# Reshaping a minibinder against the p73 SAM domain

The target was the SAM domain of tumor protein p73 from Chlorocebus aethiops: PPYHADPSLVSFLTGLGCPNCIEYFTSQGLQSIYHLQNLTIEDLGALKIPEQYRMTIWRGLQDLKQG

The starting design was a 94-residue minibinder: LVILDIVRRKARANPSLRLLRNYFDQVRGVFNYWLRRLRWSQEEAAEAEAEGDEAEAERLRAEVRRARRILRRARDLLREIRRYIREKEARGES

Structure prediction before any mutation:
Amino acid sequence: PPYHADPSLVSFLTGLGCPNCIEYFTSQGLQSIYHLQNLTIEDLGALKIPEQYRMTIWRGLQDLKQG
Amino acid sequence: LVILDIVRRKARANPSLRLLRNYFDQVRGVFNYWLRRLRWSQEEAAEAEAEGDEAEAERLRAEVRRARRILRRARDLLREIRRYIREKEARGES
Repeated sequence: PPYHADPSLVSFLTGLGCPNCIEYFTSQGLQSIYHLQNLTIEDLGALKIPEQYRMTIWRGLQDLKQG
Repeated sequence: LVILDIVRRKARANPSLRLLRNYFDQVRGVFNYWLRRLRWSQEEAAEAEAEGDEAEAERLRAEVRRARRILRRARDLLREIRRYIREKEARGES
């Protein structure tokens, strides 16, 4: 299907140890990691990201802002 | 679709012009993704109909209907955010 995850998103989440979280983003249509950078911890909760991964993903998104 | 609810709430909270532009780009990305998904589902539904697989065709038509609802919401939100951007620019706000 044409809605499989963008390779950069897959690599990002896999590199964080969170490959099981990919579907929570792709089910929304969130493909570009650069469009995710302003999501808060509360937003990750609203997207139903399991609680144990939220801080890790959020920190990874902040690190992308530096690049 | 939860991401649209999130962005709508943030856009309505009088954010900076920079943030509004970011939200617009984010929703545009969601819109473009769901447009591709709509087109794919329409083509697959037509193939299922041609093969006589009515159960699959109906499943795909339901996906088409869902995608259309999402696209309408995204389009309306893009128009809303664009209005906020124009209003801020007219007032000289940042």

All structures and outcomes here were computed, and none was measured in an assay.

In the starting model, the binder's Val2 and Ile3 hydrogen-bonded through their backbones to the target's Gln28. Together with Ile6, they covered a nonpolar patch formed by target Leu30, Ala46 and Leu47, while binder Arg9 and Lys10 made salt bridges with target Asp43. The binder's second helix ran from the target's Asn38 and His35, past Gly29, to Pro1, Pro2 and Tyr3.

Each variant was made from, and compared with, the best design so far, called the template.

## Arginine in place of Tyr33

Modeling suggested that, with arginine in place of Tyr33, the binder lost much of its affinity. This second-helix tyrosine had rested against the target's Tyr3, Gly29 and Gln31 and hydrogen-bonded to the backbone of Thr26. The variant could not be placed reliably, perhaps because a flexible, charged side chain was a poor substitute for a flat ring.

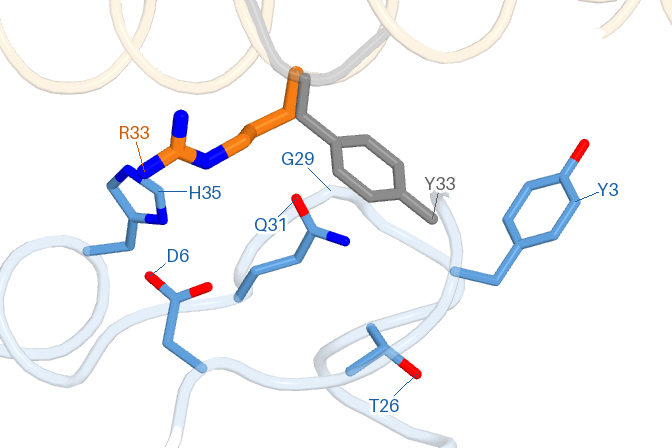
Arginine (orange) in place of Tyr33 (gray), with target residues including Tyr3, Thr26, Gly29 and Gln31 in blue. In every panel, a dashed line is a polar contact in that particular model; the description keeps to bonds found in a majority of the models.

## Lysine in place of Leu1

The variant with lysine in place of Leu1 showed sharply reduced predicted binding. Both residues, at the binder's N-terminal tip, lay against target Gln28, and lysine added a hydrogen bond to the backbone of Ser27. These contacts did not explain the loss.

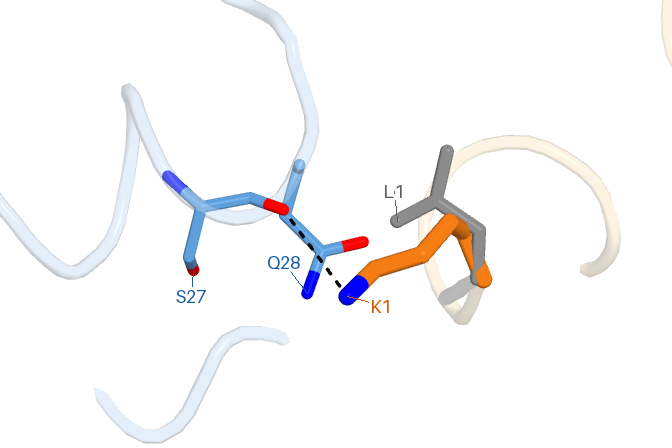
Lysine in place of Leu1, with target Ser27 and Gln28.

## Proline in place of Val30

My reading of the prediction was that proline in place of Val30 weakened binding. Valine had only grazed target residues 28 to 30, whereas proline settled against Gly29 and Leu30. Binder Asn22 and Gln26 gained hydrogen bonds to target Gln37, but Tyr33 and Trp34 lost theirs to the target backbone. Proline lacks the amide hydrogen a helix relies on, so it may have distorted the second helix.

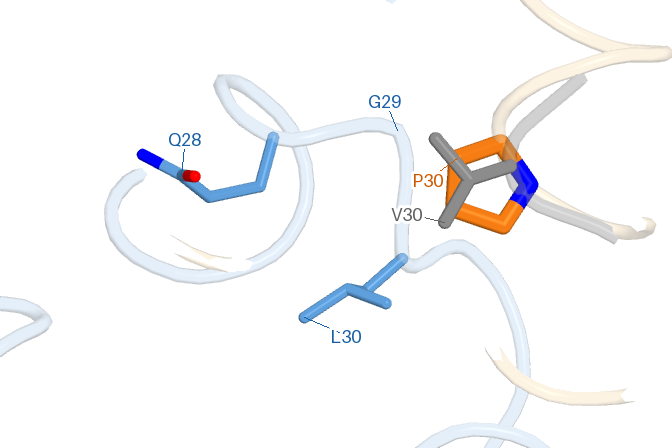
Proline in place of Val30, with target Gln28, Gly29 and Leu30.

## Glutamine in place of Val2, leucine in place of Tyr33

With glutamine in place of Val2 and leucine in place of Tyr33, modeled affinity fell steeply. No dependable bound arrangement emerged. One change put a polar group where valine had covered target Ala46 and Leu47, and the other removed the ring beside target Gly29. Either could have been responsible.

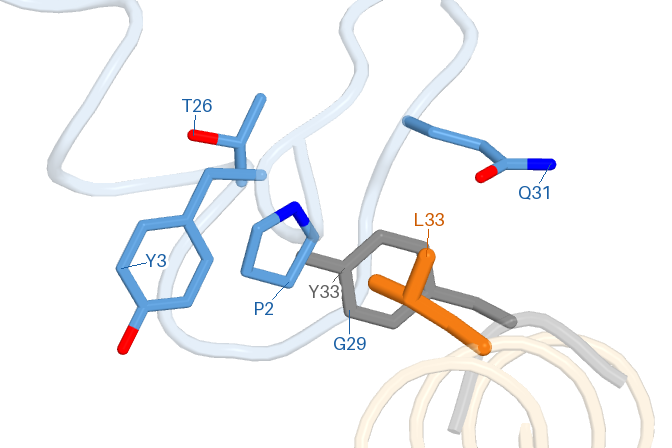
Leucine in place of Tyr33, with target Tyr3, Thr26, Gly29 and Gln31.

## Phenylalanine in place of Trp34

The variant with phenylalanine in place of Trp34 showed improved predicted binding and became the template. Tryptophan had donated a hydrogen bond from the second helix to the backbone of target Gln28. Phenylalanine lay against that residue instead, suggesting that the fit of a smaller, nonpolar ring was worth more than the bond.

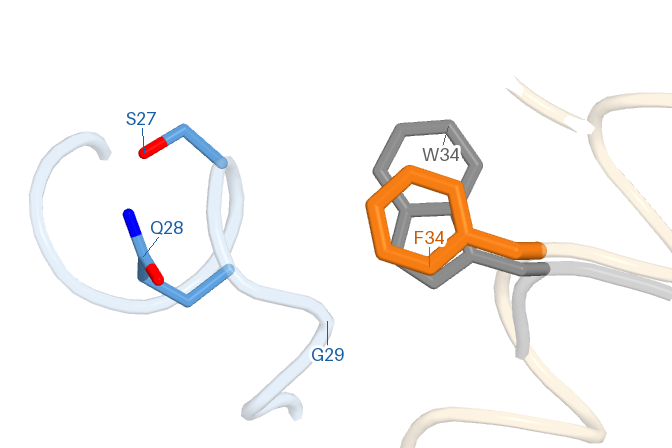
Phenylalanine in place of Trp34, with target Ser27, Gln28 and Gly29.

## Aspartate in place of Asn22, glutamine in place of Arg73

Aspartate in place of Asn22, together with glutamine in place of Arg73, was predicted to strengthen binding, and both were carried forward. Aspartate kept asparagine's hydrogen bond to target Asn38, while position 73, on the third helix, made no lasting target contact in either form. A charged acceptor may have made a better bond, or the lower net positive charge may have helped, but neither change was tested alone.

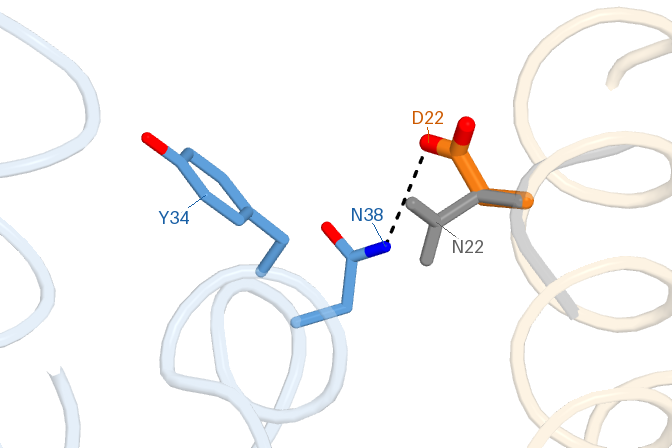
Aspartate in place of Asn22, with target Tyr34 and Asn38.

## Serine in place of Leu1, tryptophan in place of Tyr33

Modeling suggested that the binder lost affinity with serine in place of Leu1 and tryptophan in place of Tyr33. In this template, tyrosine touched target Gly29 and Gln31. Tryptophan also reached Tyr3, His4 and Thr26, hydrogen-bonding to the Thr26 backbone. Serine, however, only brushed target Gln28, and binder Ile6 lost contact with Leu47. Losses at the binder's N-terminal end may have outweighed the larger ring's reach.

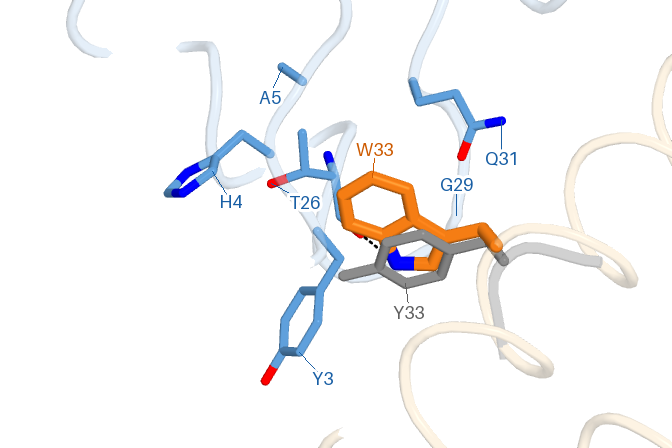
Tryptophan in place of Tyr33, with target Tyr3, His4, Thr26, Gly29 and Gln31.

## Lysine in place of Ile3, tyrosine in place of Arg37

The variant with lysine in place of Ile3 and tyrosine in place of Arg37 showed far weaker computed binding. Its position on the target was uncertain. Isoleucine had nestled against target Gln28 and Leu30, while Arg37 had no stable contact in this template. Putting a charge against Leu30 seemed the likelier cause, though the changes were not separated.

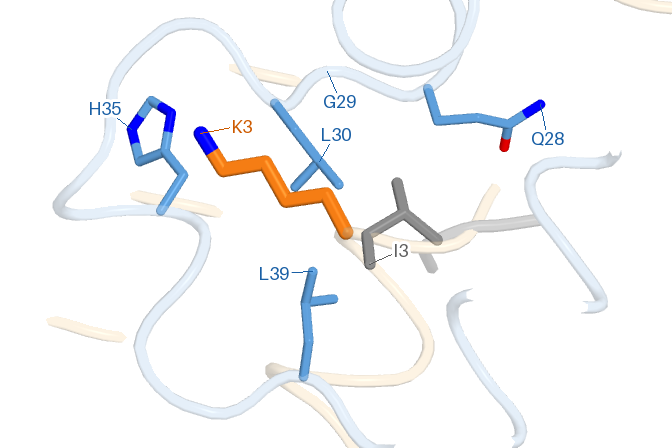
Lysine in place of Ile3, with target Gln28, Leu30 and Leu39.

## Arginine in place of Asp76

Judging from the prediction, arginine in place of Asp76 left binding about the same, and the template stood. Neither side chain engaged the target from this third-helix position, which probably explained why reversing the charge mattered so little.

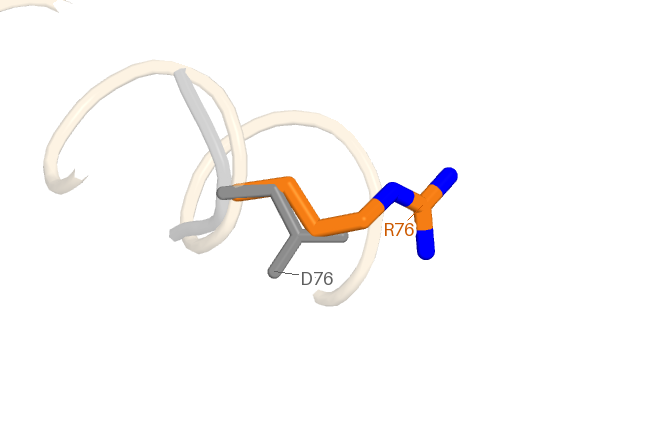
Arginine in place of Asp76, with no target residue near enough to draw.

## Histidine in place of Trp40

With histidine in place of Trp40, the binder roughly retained its modeled affinity. Tryptophan, far along the second helix, had touched target Pro1, whereas histidine leaned on Tyr3 and hydrogen-bonded to it. The exchange appeared even, and it was not kept.

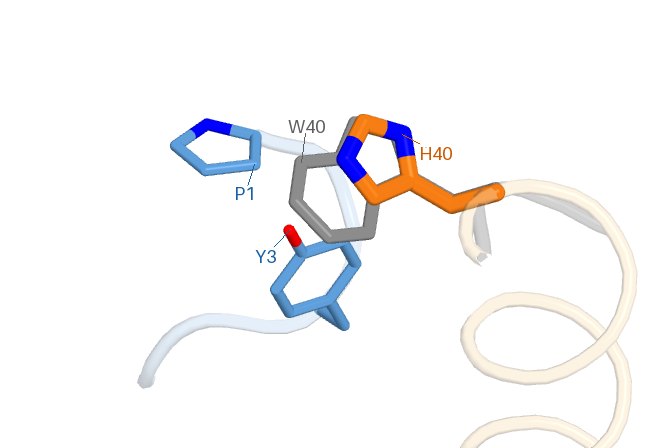
Histidine in place of Trp40, with target Pro1 and Tyr3.

## Tyrosine in place of Trp40

The variant with tyrosine in place of Trp40 showed essentially unchanged predicted binding. Contact shifted from target Pro1 to Pro2 and Tyr3, suggesting that this loop could accommodate different aromatic rings. The template kept tryptophan.

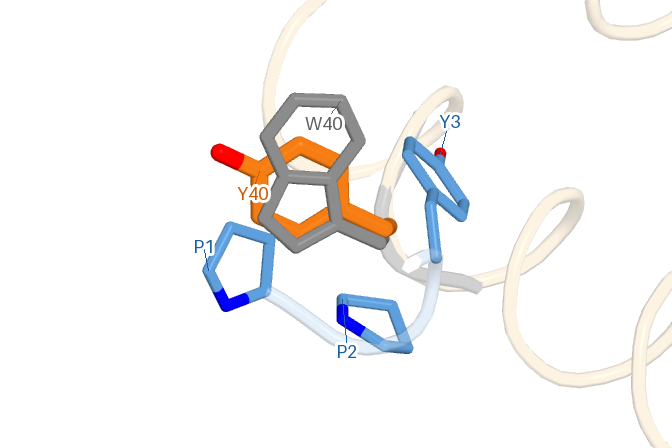
Tyrosine in place of Trp40, with target Pro1, Pro2 and Tyr3.

## Methionine in place of Leu19, histidine in place of Phe34

Methionine in place of Leu19, combined with histidine in place of Phe34, was predicted to weaken binding greatly. Leucine's faint contact with target Asn38 disappeared, and histidine traded phenylalanine's packing against target Gln28 for a hydrogen bond to its backbone. That echoed tryptophan and fitted a preference for a nonpolar ring at 34, although methionine may have contributed.

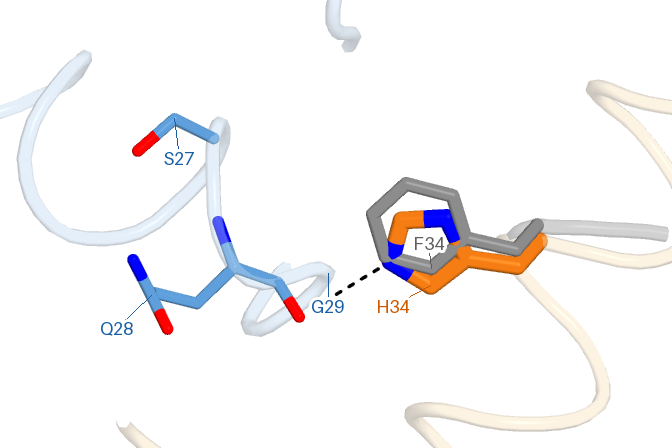
Histidine in place of Phe34, with target Ser27, Gln28 and Gly29.

## Asparagine in place of Asp22, tryptophan in place of Phe34

Modeling suggested that, with asparagine in place of Asp22 and tryptophan in place of Phe34, the binder lost affinity. Both changes restored starting residues. Position 22 still bonded to target Asn38, while position 34 returned from packing against target Gln28 to bonding with its backbone. The loss agreed with phenylalanine's earlier gain but left aspartate's share unresolved.

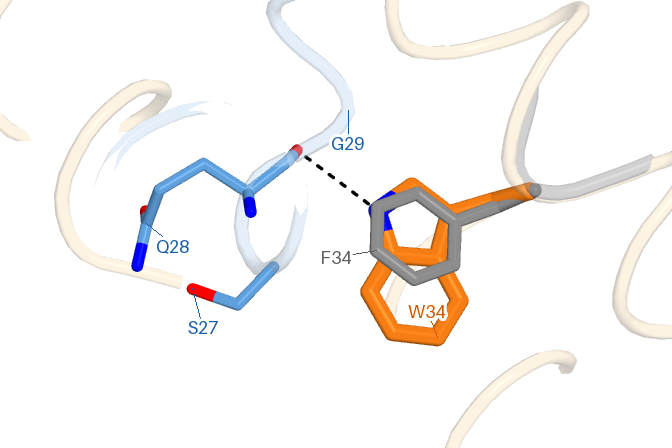
Tryptophan in place of Phe34, with target Ser27, Gln28 and Gly29.

## Tyrosine in place of Val2, leucine in place of Gly29

The variant with tyrosine in place of Val2 and leucine in place of the binder's Gly29 showed greatly reduced predicted binding. It settled into no trustworthy complex. Valine had fitted against target Ala46 and Leu47, and the glycine had skimmed the target's own Gly29 and His35. Both replacements added bulk, so crowding at either spot was plausible.

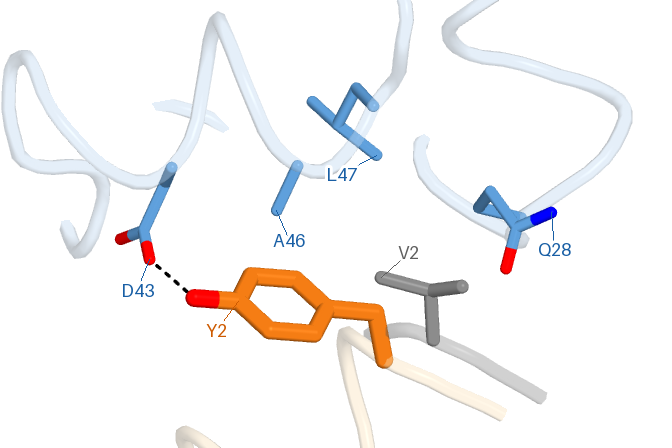
Tyrosine in place of Val2, with target Gln28, Asp43, Ala46 and Leu47.

## Valine in place of Gln26

My reading of the prediction was that valine in place of Gln26 strengthened binding, and this variant became the template. Glutamine had lain against target His35 and hydrogen-bonded to its backbone. Valine kept only the packing, and binder Lys10 also lost its bond to the backbone of target Asn38. A compact nonpolar group may have suited this second-helix position because it cost less to immobilize and strip of water.

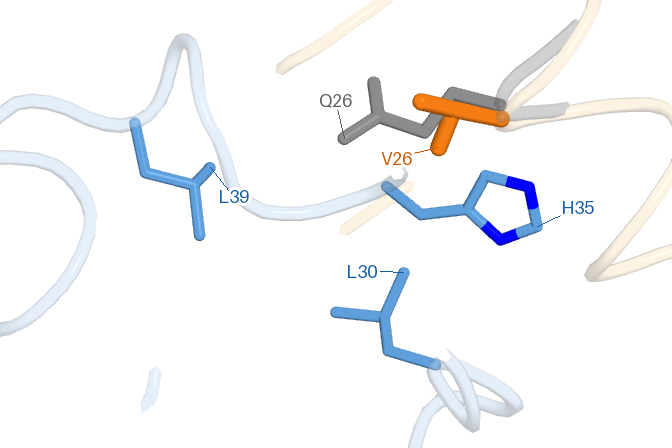
Valine in place of Gln26, with target Leu30, His35 and Leu39.

## Histidine in place of Asp25

With histidine in place of Asp25, the binder retained about the same modeled affinity, and the change was not kept. Both residues made only glancing contact with target His35, suggesting a position at the rim of the interface.

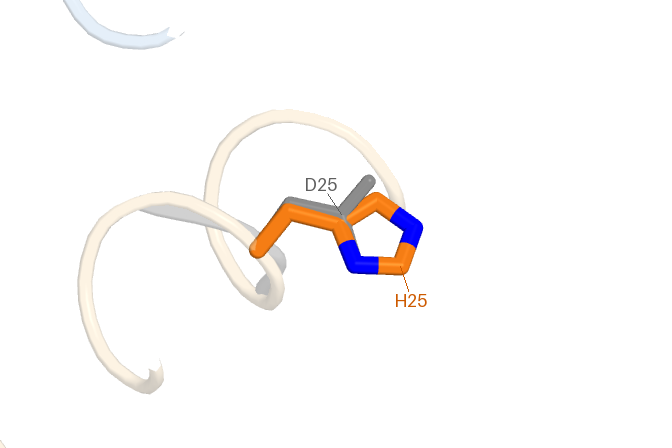
Histidine in place of Asp25, with no target residue near enough to draw.

## Isoleucine in place of Trp40

The variant with isoleucine in place of Trp40 showed reduced predicted binding. In this template, tryptophan spanned target Pro1, Pro2 and Tyr3, but isoleucine held no lasting contact. Binder Tyr33 lost its bond to target Thr26, and Arg37 left Tyr3 to bond with the Pro2 backbone. New packing of binder Asp25 and Val26 against target His35 and Leu36 apparently did not compensate. Since histidine and tyrosine had been tolerated, the missing ring was a likely cause.

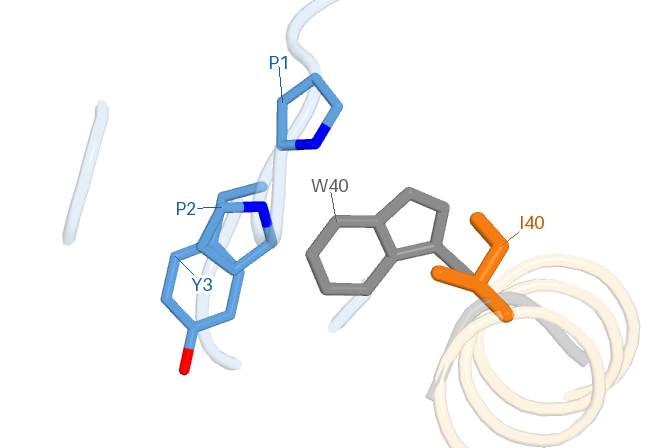
Isoleucine in place of Trp40, with target Pro1, Pro2 and Tyr3.

## Tryptophan in place of Val26

Tryptophan in place of Val26 was predicted to weaken binding severely. Beyond valine's contact with target His35, it reached Leu30, Asn38 and Leu39. Binder Lys10 and Tyr23 also gained contacts with Asn38, and Asp22 bonded to target Tyr34. The added contacts did not explain the loss, though the large ring may have forced the helix into a poorer fit.

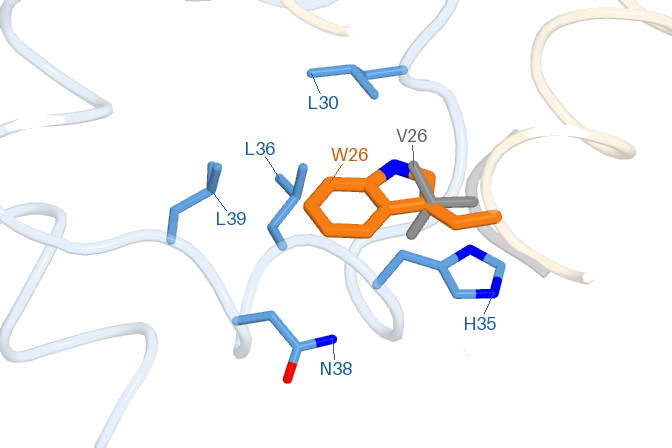
Tryptophan in place of Val26, with target Leu30, His35, Asn38 and Leu39.

## Phenylalanine in place of Tyr33

Modeling suggested that, with phenylalanine in place of Tyr33, the binder roughly retained its affinity. The ring still met target Tyr3, Gly29 and Gln31, the hydrogen bond to Thr26 vanished, and binder Leu19 gained contact with target Asn38. The ring therefore seemed to matter more than its hydroxyl. The template kept tyrosine.

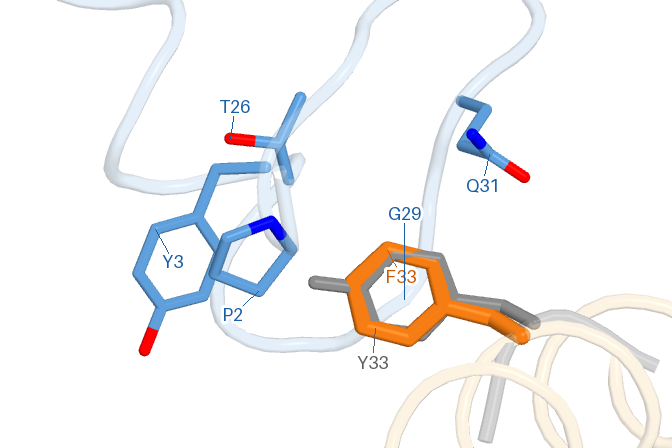
Phenylalanine in place of Tyr33, with target Tyr3, Thr26, Gly29 and Gln31.

## The final design and what this target wants

The best design carried aspartate in place of Asn22, valine in place of Gln26, phenylalanine in place of Trp34 and glutamine in place of Arg73. Its predicted binding was far better than that of the starting design, and its interface was modeled with confidence.

Its sequence was: LVILDIVRRKARANPSLRLLRDYFDVVRGVFNYFLRRLRWSQEEAAEAEAEGDEAEAERLRAEVRRARRILRQARDLLREIRRYIREKEARGES

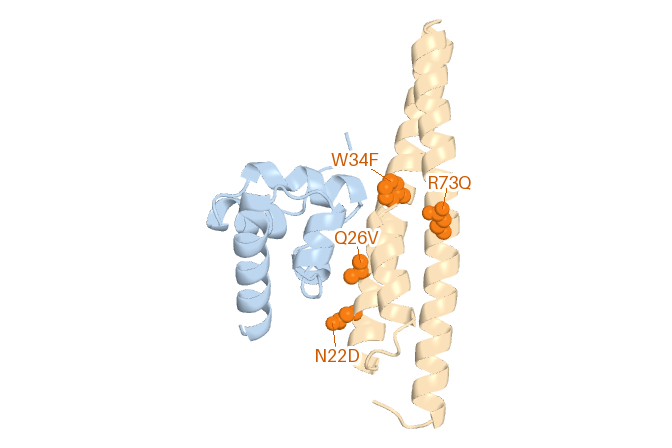
The final complex, with the target pale blue, the binder pale orange and the side chains that differ from the start as orange spheres.

On the binder's first helix, the predictions favored keeping aliphatic residues at 2, 3 and 6 against target Leu30, Ala46 and Leu47, with Leu1 and the neighboring backbone meeting target Gln28. Binder Arg9 and Lys10 remained paired with target Asp43, though they, like Ile6, were never varied.

On the second helix, they favored a small nonpolar residue at 26 against target His35, tyrosine or phenylalanine at 33 over target Gly29, phenylalanine at 34 against target Gln28, and an aromatic ring at 40 for the target's N-terminal loop. Aspartate at 22, bonded to target Asn38, was favored in combination with Gln73.

They argued against proline at 30, positive charge at 1 or 33, a bulky ring at 26 and losing the ring at 40. Paired changes also cast doubt on charge at 3, polarity at 2 or 34, and bulk at 2 or 29. Overall, a side chain of suitable size and character was a better guide to predicted affinity than added contacts or hydrogen bonds.